User: The target is a MarR transcriptional regulator from Bacilli.

Target sequence: MMHQNLELLYSVNQYTQTVMNQWSASFPHRISISALLVLGELKTKGPLKQVTLANFLKVTPGAMTNIATMIVKENYAQRIYDDKDRRITRLAITEQGLELLKEARATEAKINTNLLNVLSSKEKETFLSLFHKISEQ

Starting binder sequence: QSFLEAIYFLARKGLRALAAALLELIDEKAASPDEARRKKREARRLYRDGRDDPEGFQRFLDFYAEVRDQ

Here is the predicted structure of the unmutated complex.
């Protein structure tokens, strides 16, 4: 039924907001999830251009510029300029950014544990089964 | 790769789908074309505000529920 599908979609999105709210309450730094994802991508792939990061996050160039400005100001990342063309810049994660990511991973693990504990083992098995069924289409 | 990354992108895809549904729901429930246009502008504004700020998605979801429950 069409209305049941919309209610399921709404409920899934309420869940994502619950997770994000628990994240914000548990993580002691004033930094957006988007900015943390940028730092994670820089750790994994090394220095990247802002346009590459904007495409990764699916955000506007203006939003990405705001993220970049904040993480550079807080010394979680730094700008690197091309030797031959100073107009070409990349963001690179700093040691402070790497330490922030370590804290973020610990907080994420705590939130995952708390969320899973509200479901019984049988409920978890049912949830995984249903999710796999939807994902196979 | 991480749990937060999965949650972030799931929220973004879900809100895009709900925004499309909300525009149709507004047309269904609005008392006049002017009311429909006003509510569609609010819906699009809330979607844009939340696009780059995960906490902004809650304001969109609250508005969606308000329209749904009229």
């Amino acid at each position: 039924m069409m209305h049941q599908n919309l209610e399921l979609l709404y409920s899934v999105n309420q869940y994502t907001q619950t997770v994000m709210n628990q994240w914000s309450a548990s993580f002691p730094h004033r930094i957006s999830i988007s900015a943390l994802l940028v730092l994670g991508e820089l750790k994994t792939k090394g220095p990247l251009k802002q346009v590459t990061l904007a495409n990764f996050l699916k955000v506007t160039p203006g939003a990405m510029t705001n993220i970049a400005t904040m993480i550079v100001k807080e010394n979680y990342a730094q700008r690197i300029y091309d030797d031959k063309d100073r107009r070409i810049t990349r963001l690179a994660i700093t040691e402070q950014g790497l330490e922030l990511l370590k804290e973020a991973r610990a907080t994420e693990a705590k939130i995952n544990t708390n969320l899973l504990n509200v479901l019984s083992s049988k409920e978890k098995e049912t949830f995984l089964s249903l999710f796999h069924k939807i994902s196979e289409q | 790769q991480s749990f937060l990354e999965a949650i972030y992108f799931l929220a973004r895809k879900g809100l895009r789908a709900l925004a499309a549904a909300l525009l149709e729901l507004i047309d269904e429930k609005a008392a006049s074309p002017d009311e429909a246009r006003r509510k569609k502008r609010e819906a699009r504004r809330l979607y844009r505000d939340g696009r780059d700020d995960p906490e902004g998605f809650q304001r969109f979801l609250d508005f969606y529920a308000e329209v749904r429950d009229q």

Advisor: Every structure and every verdict on binding here comes from computation, not from experiment.

User: What does Y8P+L15I+L18Y do to the binder's first helix?

Advisor: Predicted affinity falls sharply, and no reliable pose emerges. The starting design, our baseline, rests Y8 against target I33, L37 and L57, and L18 against target L9, Y10 and N13, while L15 only grazes target N13. Proline removes the aromatic ring and may disrupt the helix, though the three mutations cannot be judged separately.

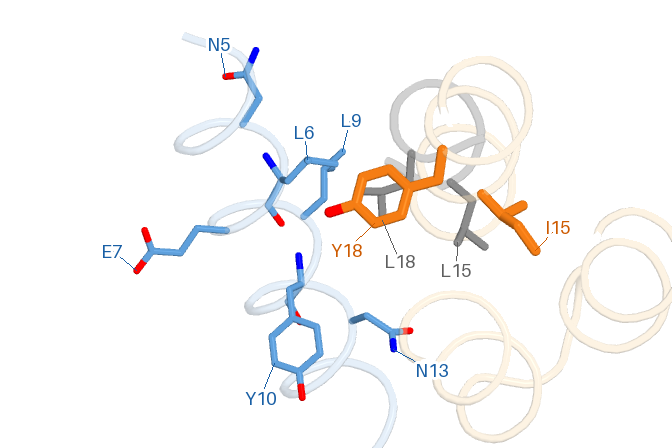
L18Y and L15I near target L9, Y10 and N13, with old side chains gray, new ones orange and target residues blue. In every panel, a dashed line is a polar contact in that particular model; the text follows the consensus of the predictions, so the two can differ.

User: What about F57T+Q58M, in the third helix?

Advisor: It is far inferior by the score. Both new residues touch target Q17, but the hydrogen bonds from binder Q58 to target Q14 and Q17 disappear. Methionine cannot replace an amide's polar contacts, which may contribute.

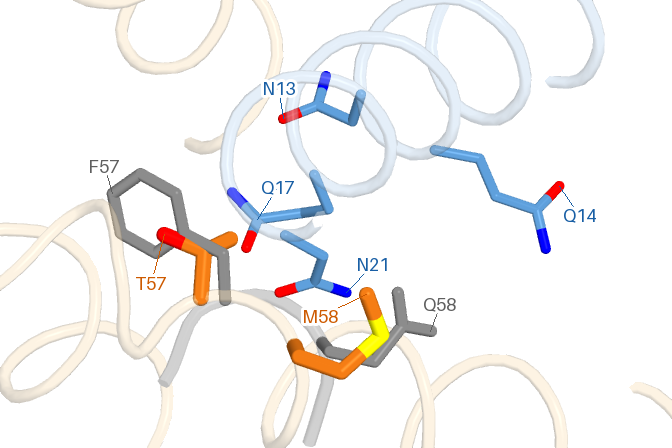
Q58M and F57T beside target N13, Q14 and Q17.

User: And A11R+L15R?

Advisor: Predicted affinity is essentially unchanged, so the baseline stays. Binder R11 keeps alanine's contact with target T16, reaches M20 and hydrogen-bonds to Q17, while binder R15 makes a backbone hydrogen bond with target N13. Binder I7 loses target T16 and M20, perhaps offsetting the gains.

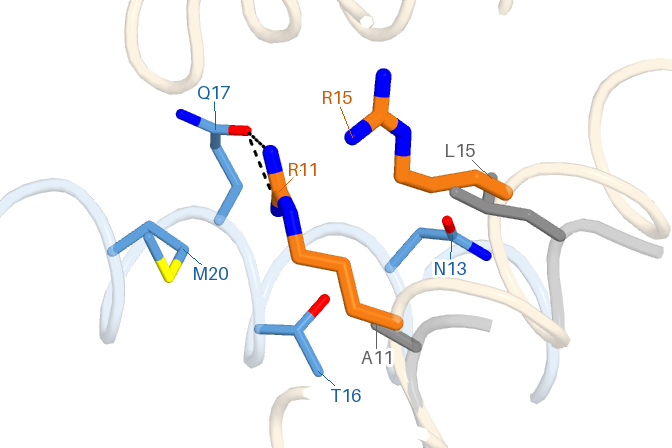
A11R and L15R with target N13, T16, Q17 and M20.

User: How does P54N fare alone?

Advisor: It is computed to be strongly unfavorable on this baseline. Asparagine still touches target M20 but loses proline's backbone hydrogen bond with Q17. Binder Q58 also loses its bonds to target Q14 and Q17, suggesting that the third helix sits differently.

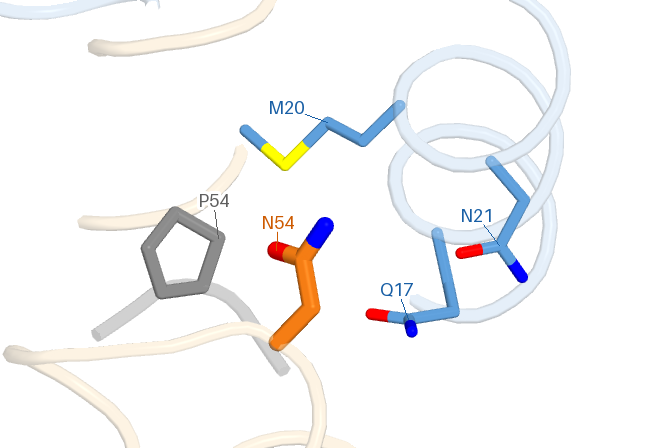
P54N near target Q17, M20 and N21, with the old binder overlaid on the new pose.

User: What happens with F9Y+F57L?

Advisor: Predicted affinity drops steeply, with no dependable placement of the binder. In the baseline, F9 lies against target F56 and L57, and binder F57 against target Q17. An added hydroxyl or a lost ring could be responsible.

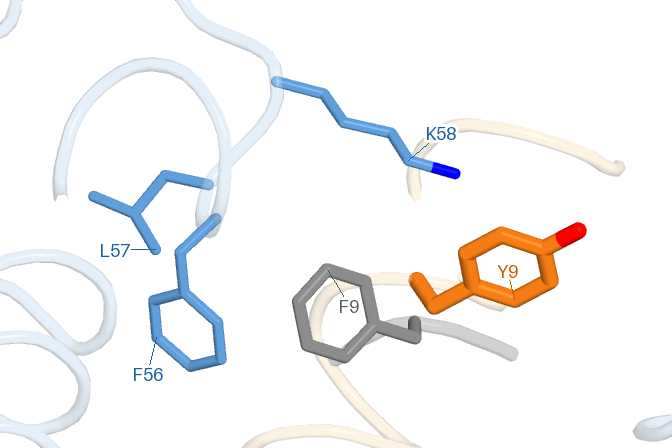
F9Y beside target F56, L57 and K58.

User: Next is A6R+G14V+P54N.

Advisor: This mutant is far inferior by the score. Binder R6 reaches target F131, where alanine had no stable contact, and V14 meets target L9, V12 and N13 more fully than glycine did. However, binder N54 only brushes target M20, and binder L18 loses target N13. P54N already scores poorly alone on this baseline, so the other mutations need not be at fault.

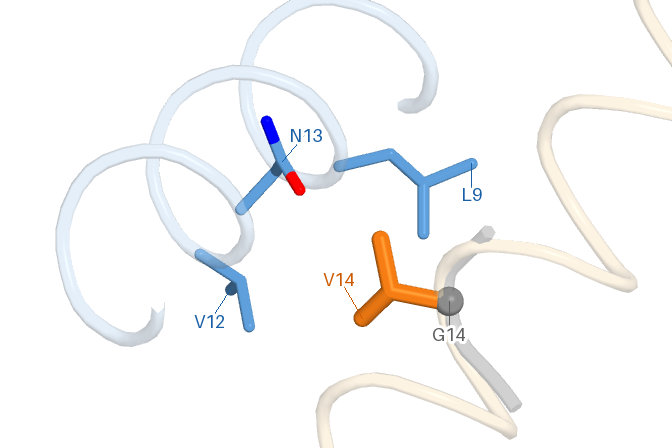
G14V with target L9, V12 and N13.

User: How about L4A+L15F+L61F?

Advisor: The combination is computed to be highly unfavorable, and its pose is uncertain. Baseline L4 contacts target W23 and E108, and L61 contacts target Y10, N13 and Q14. Alanine may leave a gap, while the phenylalanines may crowd the area around target N13.

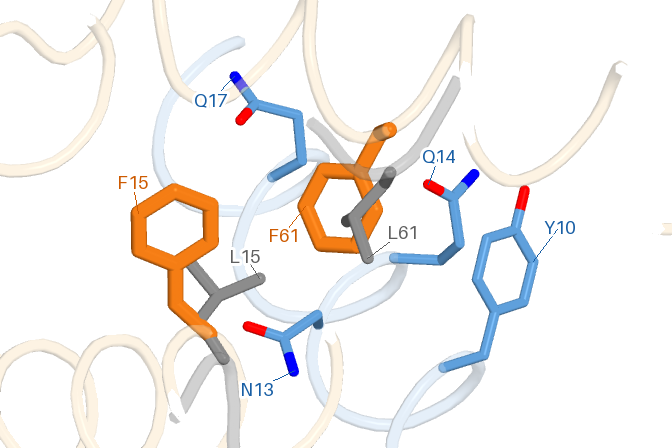
L61F and L15F near target Y10, N13, Q14 and Q17.

User: And L10Y+Q58N?

Advisor: Predicted affinity falls a long way, leaving no trustworthy complex. Binder L10 sits against target V12 and T16, where tyrosine may be too bulky. Asparagine at binder position 58 may be too short to keep glutamine's bond to target Q14.

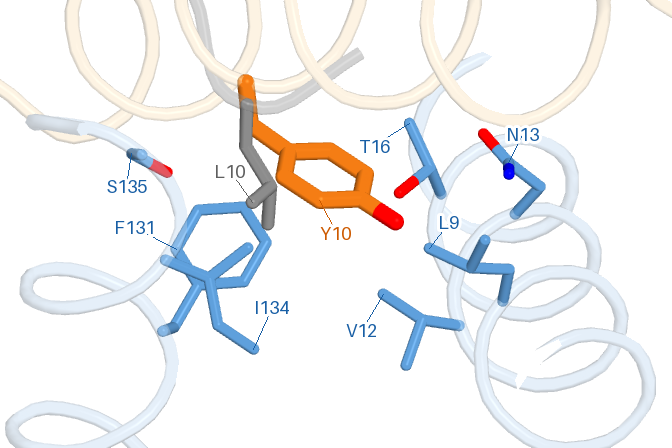
L10Y among target V12, T16, F131 and I134.

User: What does L4H+G14H+Y64I give?

Advisor: It is much inferior by the score, with no clear binding arrangement. The mutations put a polar ring in place of the leucine by target W23, add bulk near target L9 and N13, and remove the aromatic partner of target Y10. Any of these could matter.

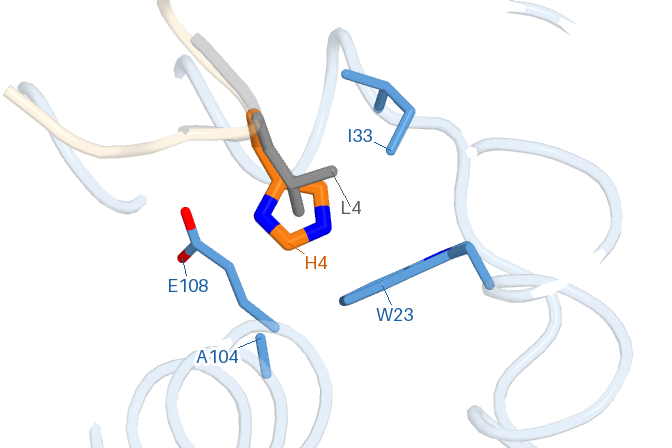
L4H beside target W23, I33 and E108.

User: What about L18N+D52I?

Advisor: Predicted affinity falls heavily, and the model cannot place the binder reliably. Asparagine is plausibly too polar to replace binder L18 against target L9 and Y10. The loop residue D52, which touches target A63, changes too, so the cause stays open.

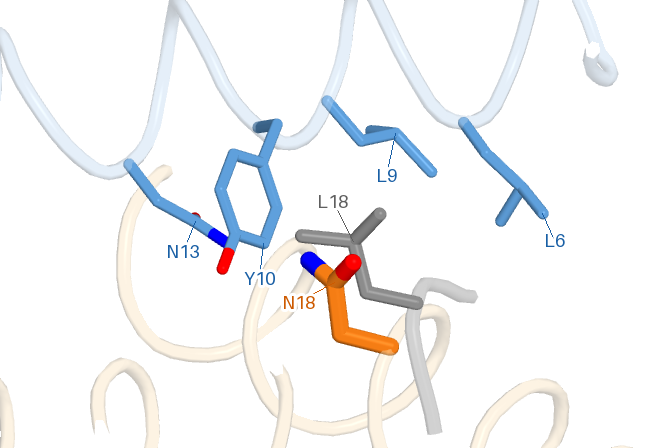
L18N with target L6, L9, Y10 and N13.

User: And E5D+L18F?

Advisor: This pair is also computed to be very unfavorable, without a credible pose. Aspartate shortens the binder side chain lying along target L37 and F56, and phenylalanine may fit poorly into leucine's space by target L9 and Y10.

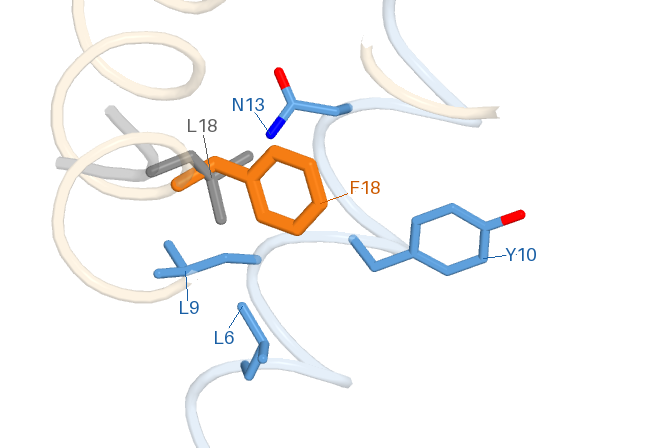
L18F with target L6, L9, Y10 and N13.

User: How does E5R+L15R+Y64L compare?

Advisor: Predicted affinity rises, and this mutant becomes the baseline. Binder R5 keeps the contacts with target L37 and F56 while replacing a negative charge near target E41, a likely benefit. Binder R15 hydrogen-bonds to target N13, which leucine only grazed, and L64 touches target L6 as well as Y10. Binder I7 also gains target Y15 and F131. The credit belongs to the combination.

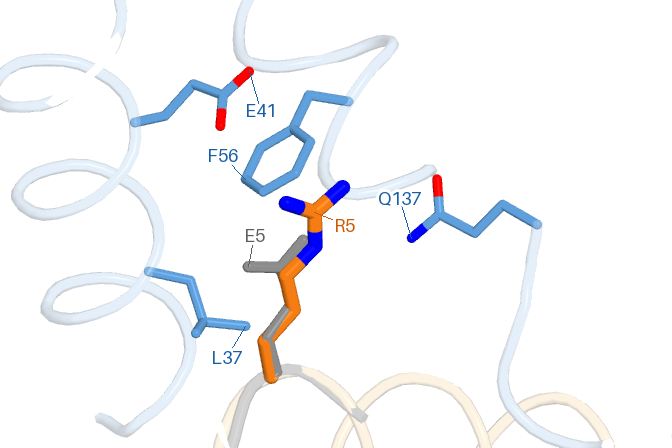
E5R near target L37, E41, F56 and Q137.

User: What does adding A6R+A11R do?

Advisor: It is superior by the score and is carried forward as the baseline. Binder A6 touched only target F131, whereas R6 extends along F131, H132 and S135, hydrogen-bonding to the H132 backbone and to S135. Binder R11 adds target M20 and a bond to Q17, and R5 now forms a salt bridge with target E41. Arginine's long stem and polar tip seem suited to these mixed surfaces, although both mutations appeared earlier in mutants that brought no gain.

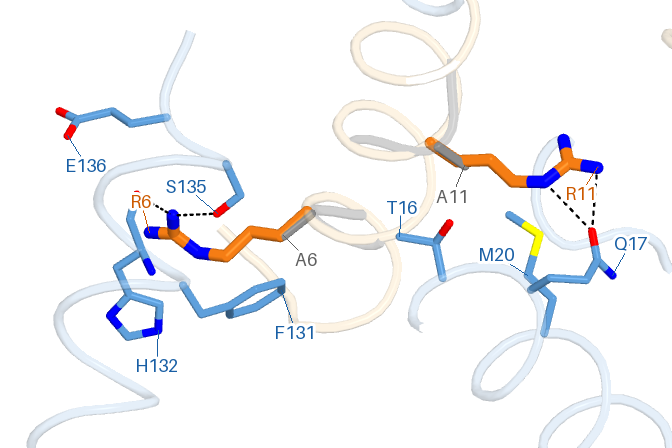
A6R and A11R with target T16, Q17, M20, F131, H132 and S135.

User: And R6A+F57R?

Advisor: Predicted affinity falls substantially. Binder A6 holds none of arginine's contacts with target F131, H132 and S135, and the R5 salt bridge goes too. Binder R57 hydrogen-bonds to target N13, T16 and Q17, where phenylalanine rested on N13. Those bonds may fail to compensate, or R57 may carry its own cost.

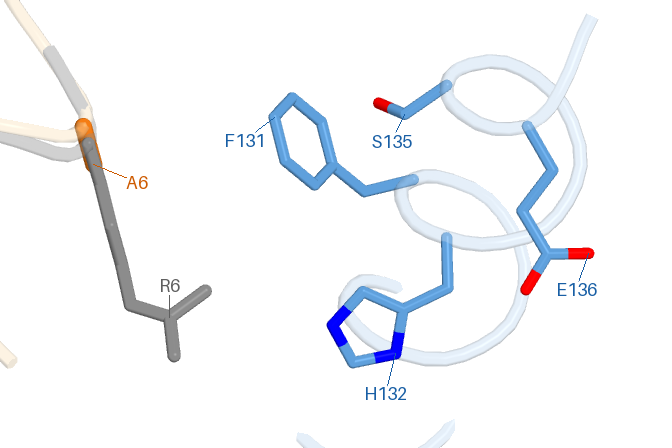
R6A beside target F131, H132 and S135.

User: What does P54N do on the current baseline?

Advisor: Here it is computed to be favorable, and it joins the baseline. By now binder P54 has no stable target contact, whereas asparagine lies against target Q17 and hydrogen-bonds to its backbone and to N21. The same mutation scored far worse when proline was engaged, so its value apparently depends on how the rest of the binder positions this helix.

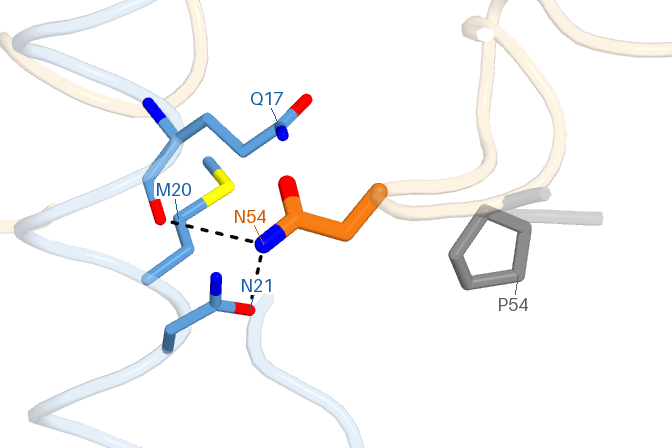
P54N with target Q17, M20 and N21.

User: What about F9H?

Advisor: It is inferior by the score. Binder F9 touches target L57 and Q137, but histidine keeps only Q137, and the bridge from binder R5 to target E41 is lost. A smaller, more polar ring probably covers target L57 less well.

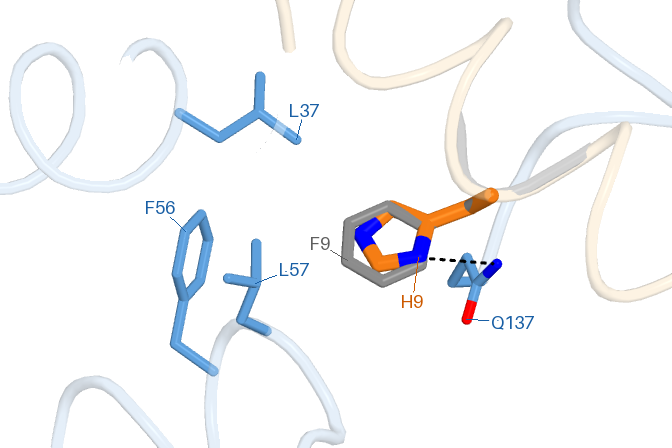
F9H near target F56, L57 and Q137.

User: How does L4E+R11L+K13F fare?

Advisor: Predicted affinity drops sharply. Binder position 4 moves from target W23 to L36 and L37, and the glutamate forms a salt bridge with target R105 but sits near the like-charged E108. Binder L11 retains target T16 and M20, while F13 loses lysine's hydrogen bond to the target I134 backbone. Repulsion and that lost bond are both plausible costs.

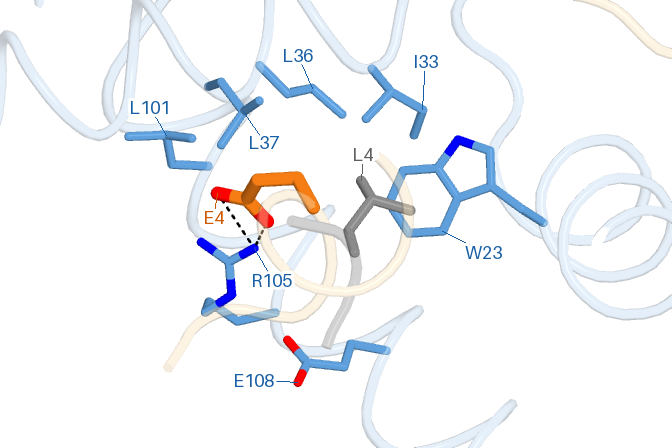
L4E among target W23, L36, L37, R105 and E108.

User: And A17F+F57P?

Advisor: The pair is computed to be strongly unfavorable. Binder F17 touches target L9 just as alanine did, finding no new partner. Binder P57 loses phenylalanine's contact with target N13, only skims Q17 and may distort the third helix. Binder R5 and R6 also lose their bonds to target E41 and H132, respectively.

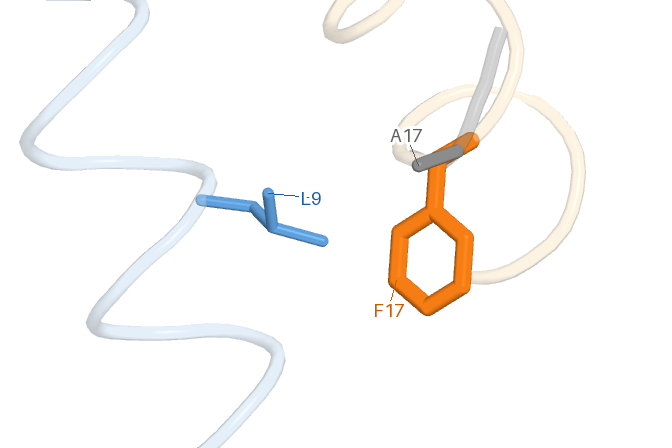
A17F beside target L9.

User: Which design comes out best overall?

Advisor: The one carrying E5R+A6R+A11R+L15R+P54N+Y64L is far superior to the start by the score, and its interface is predicted with confidence.

Final sequence: QSFLRRIYFLRRKGRRALAAALLELIDEKAASPDEARRKKREARRLYRDGRDDNEGFQRFLDFLAEVRDQ

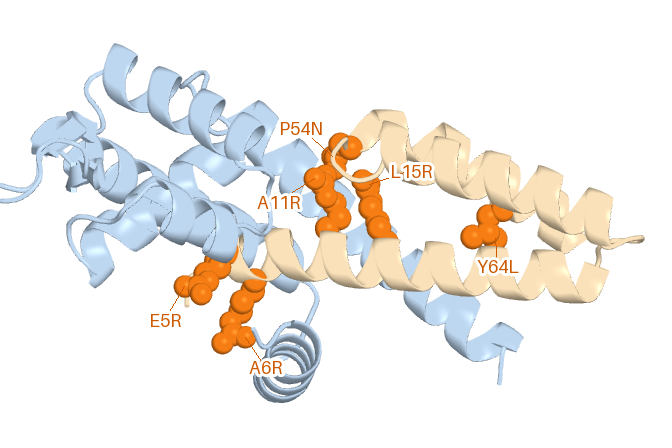
The final complex, with the target pale blue, the binder pale orange and side chains that differ from the start as orange spheres.

User: What does this target want from a binder?

Advisor: The predictions favor a first helix with a largely hydrophobic face. Binder F3, L4, I7, Y8 and L10 cover target V12, V19, M20, W23, I33, L37 and F131, and binder L18 meets target L9. Phenylalanine at binder position 9, against target L57, is preferred to histidine.

Around that face, they favor long, basic side chains: binder R5 by target E41, R6 by H132 and S135, R11 along T16 and M20, and R15 by N13 and Q17. Binder R12 and K13 bond to the target backbone. On the third helix, binder F57 rests on target N13, and L61 and L64 on Y10. Binder N54 suits target Q17 and N21, but scores well only with the other retained mutations present.

The predictions discourage proline within the contacting helices, an acid near target E108, and replacing binder L4, L18 or F57, though these lessons come from combined mutations. New hydrogen bonds or salt bridges do not ensure higher predicted affinity when established contacts are lost.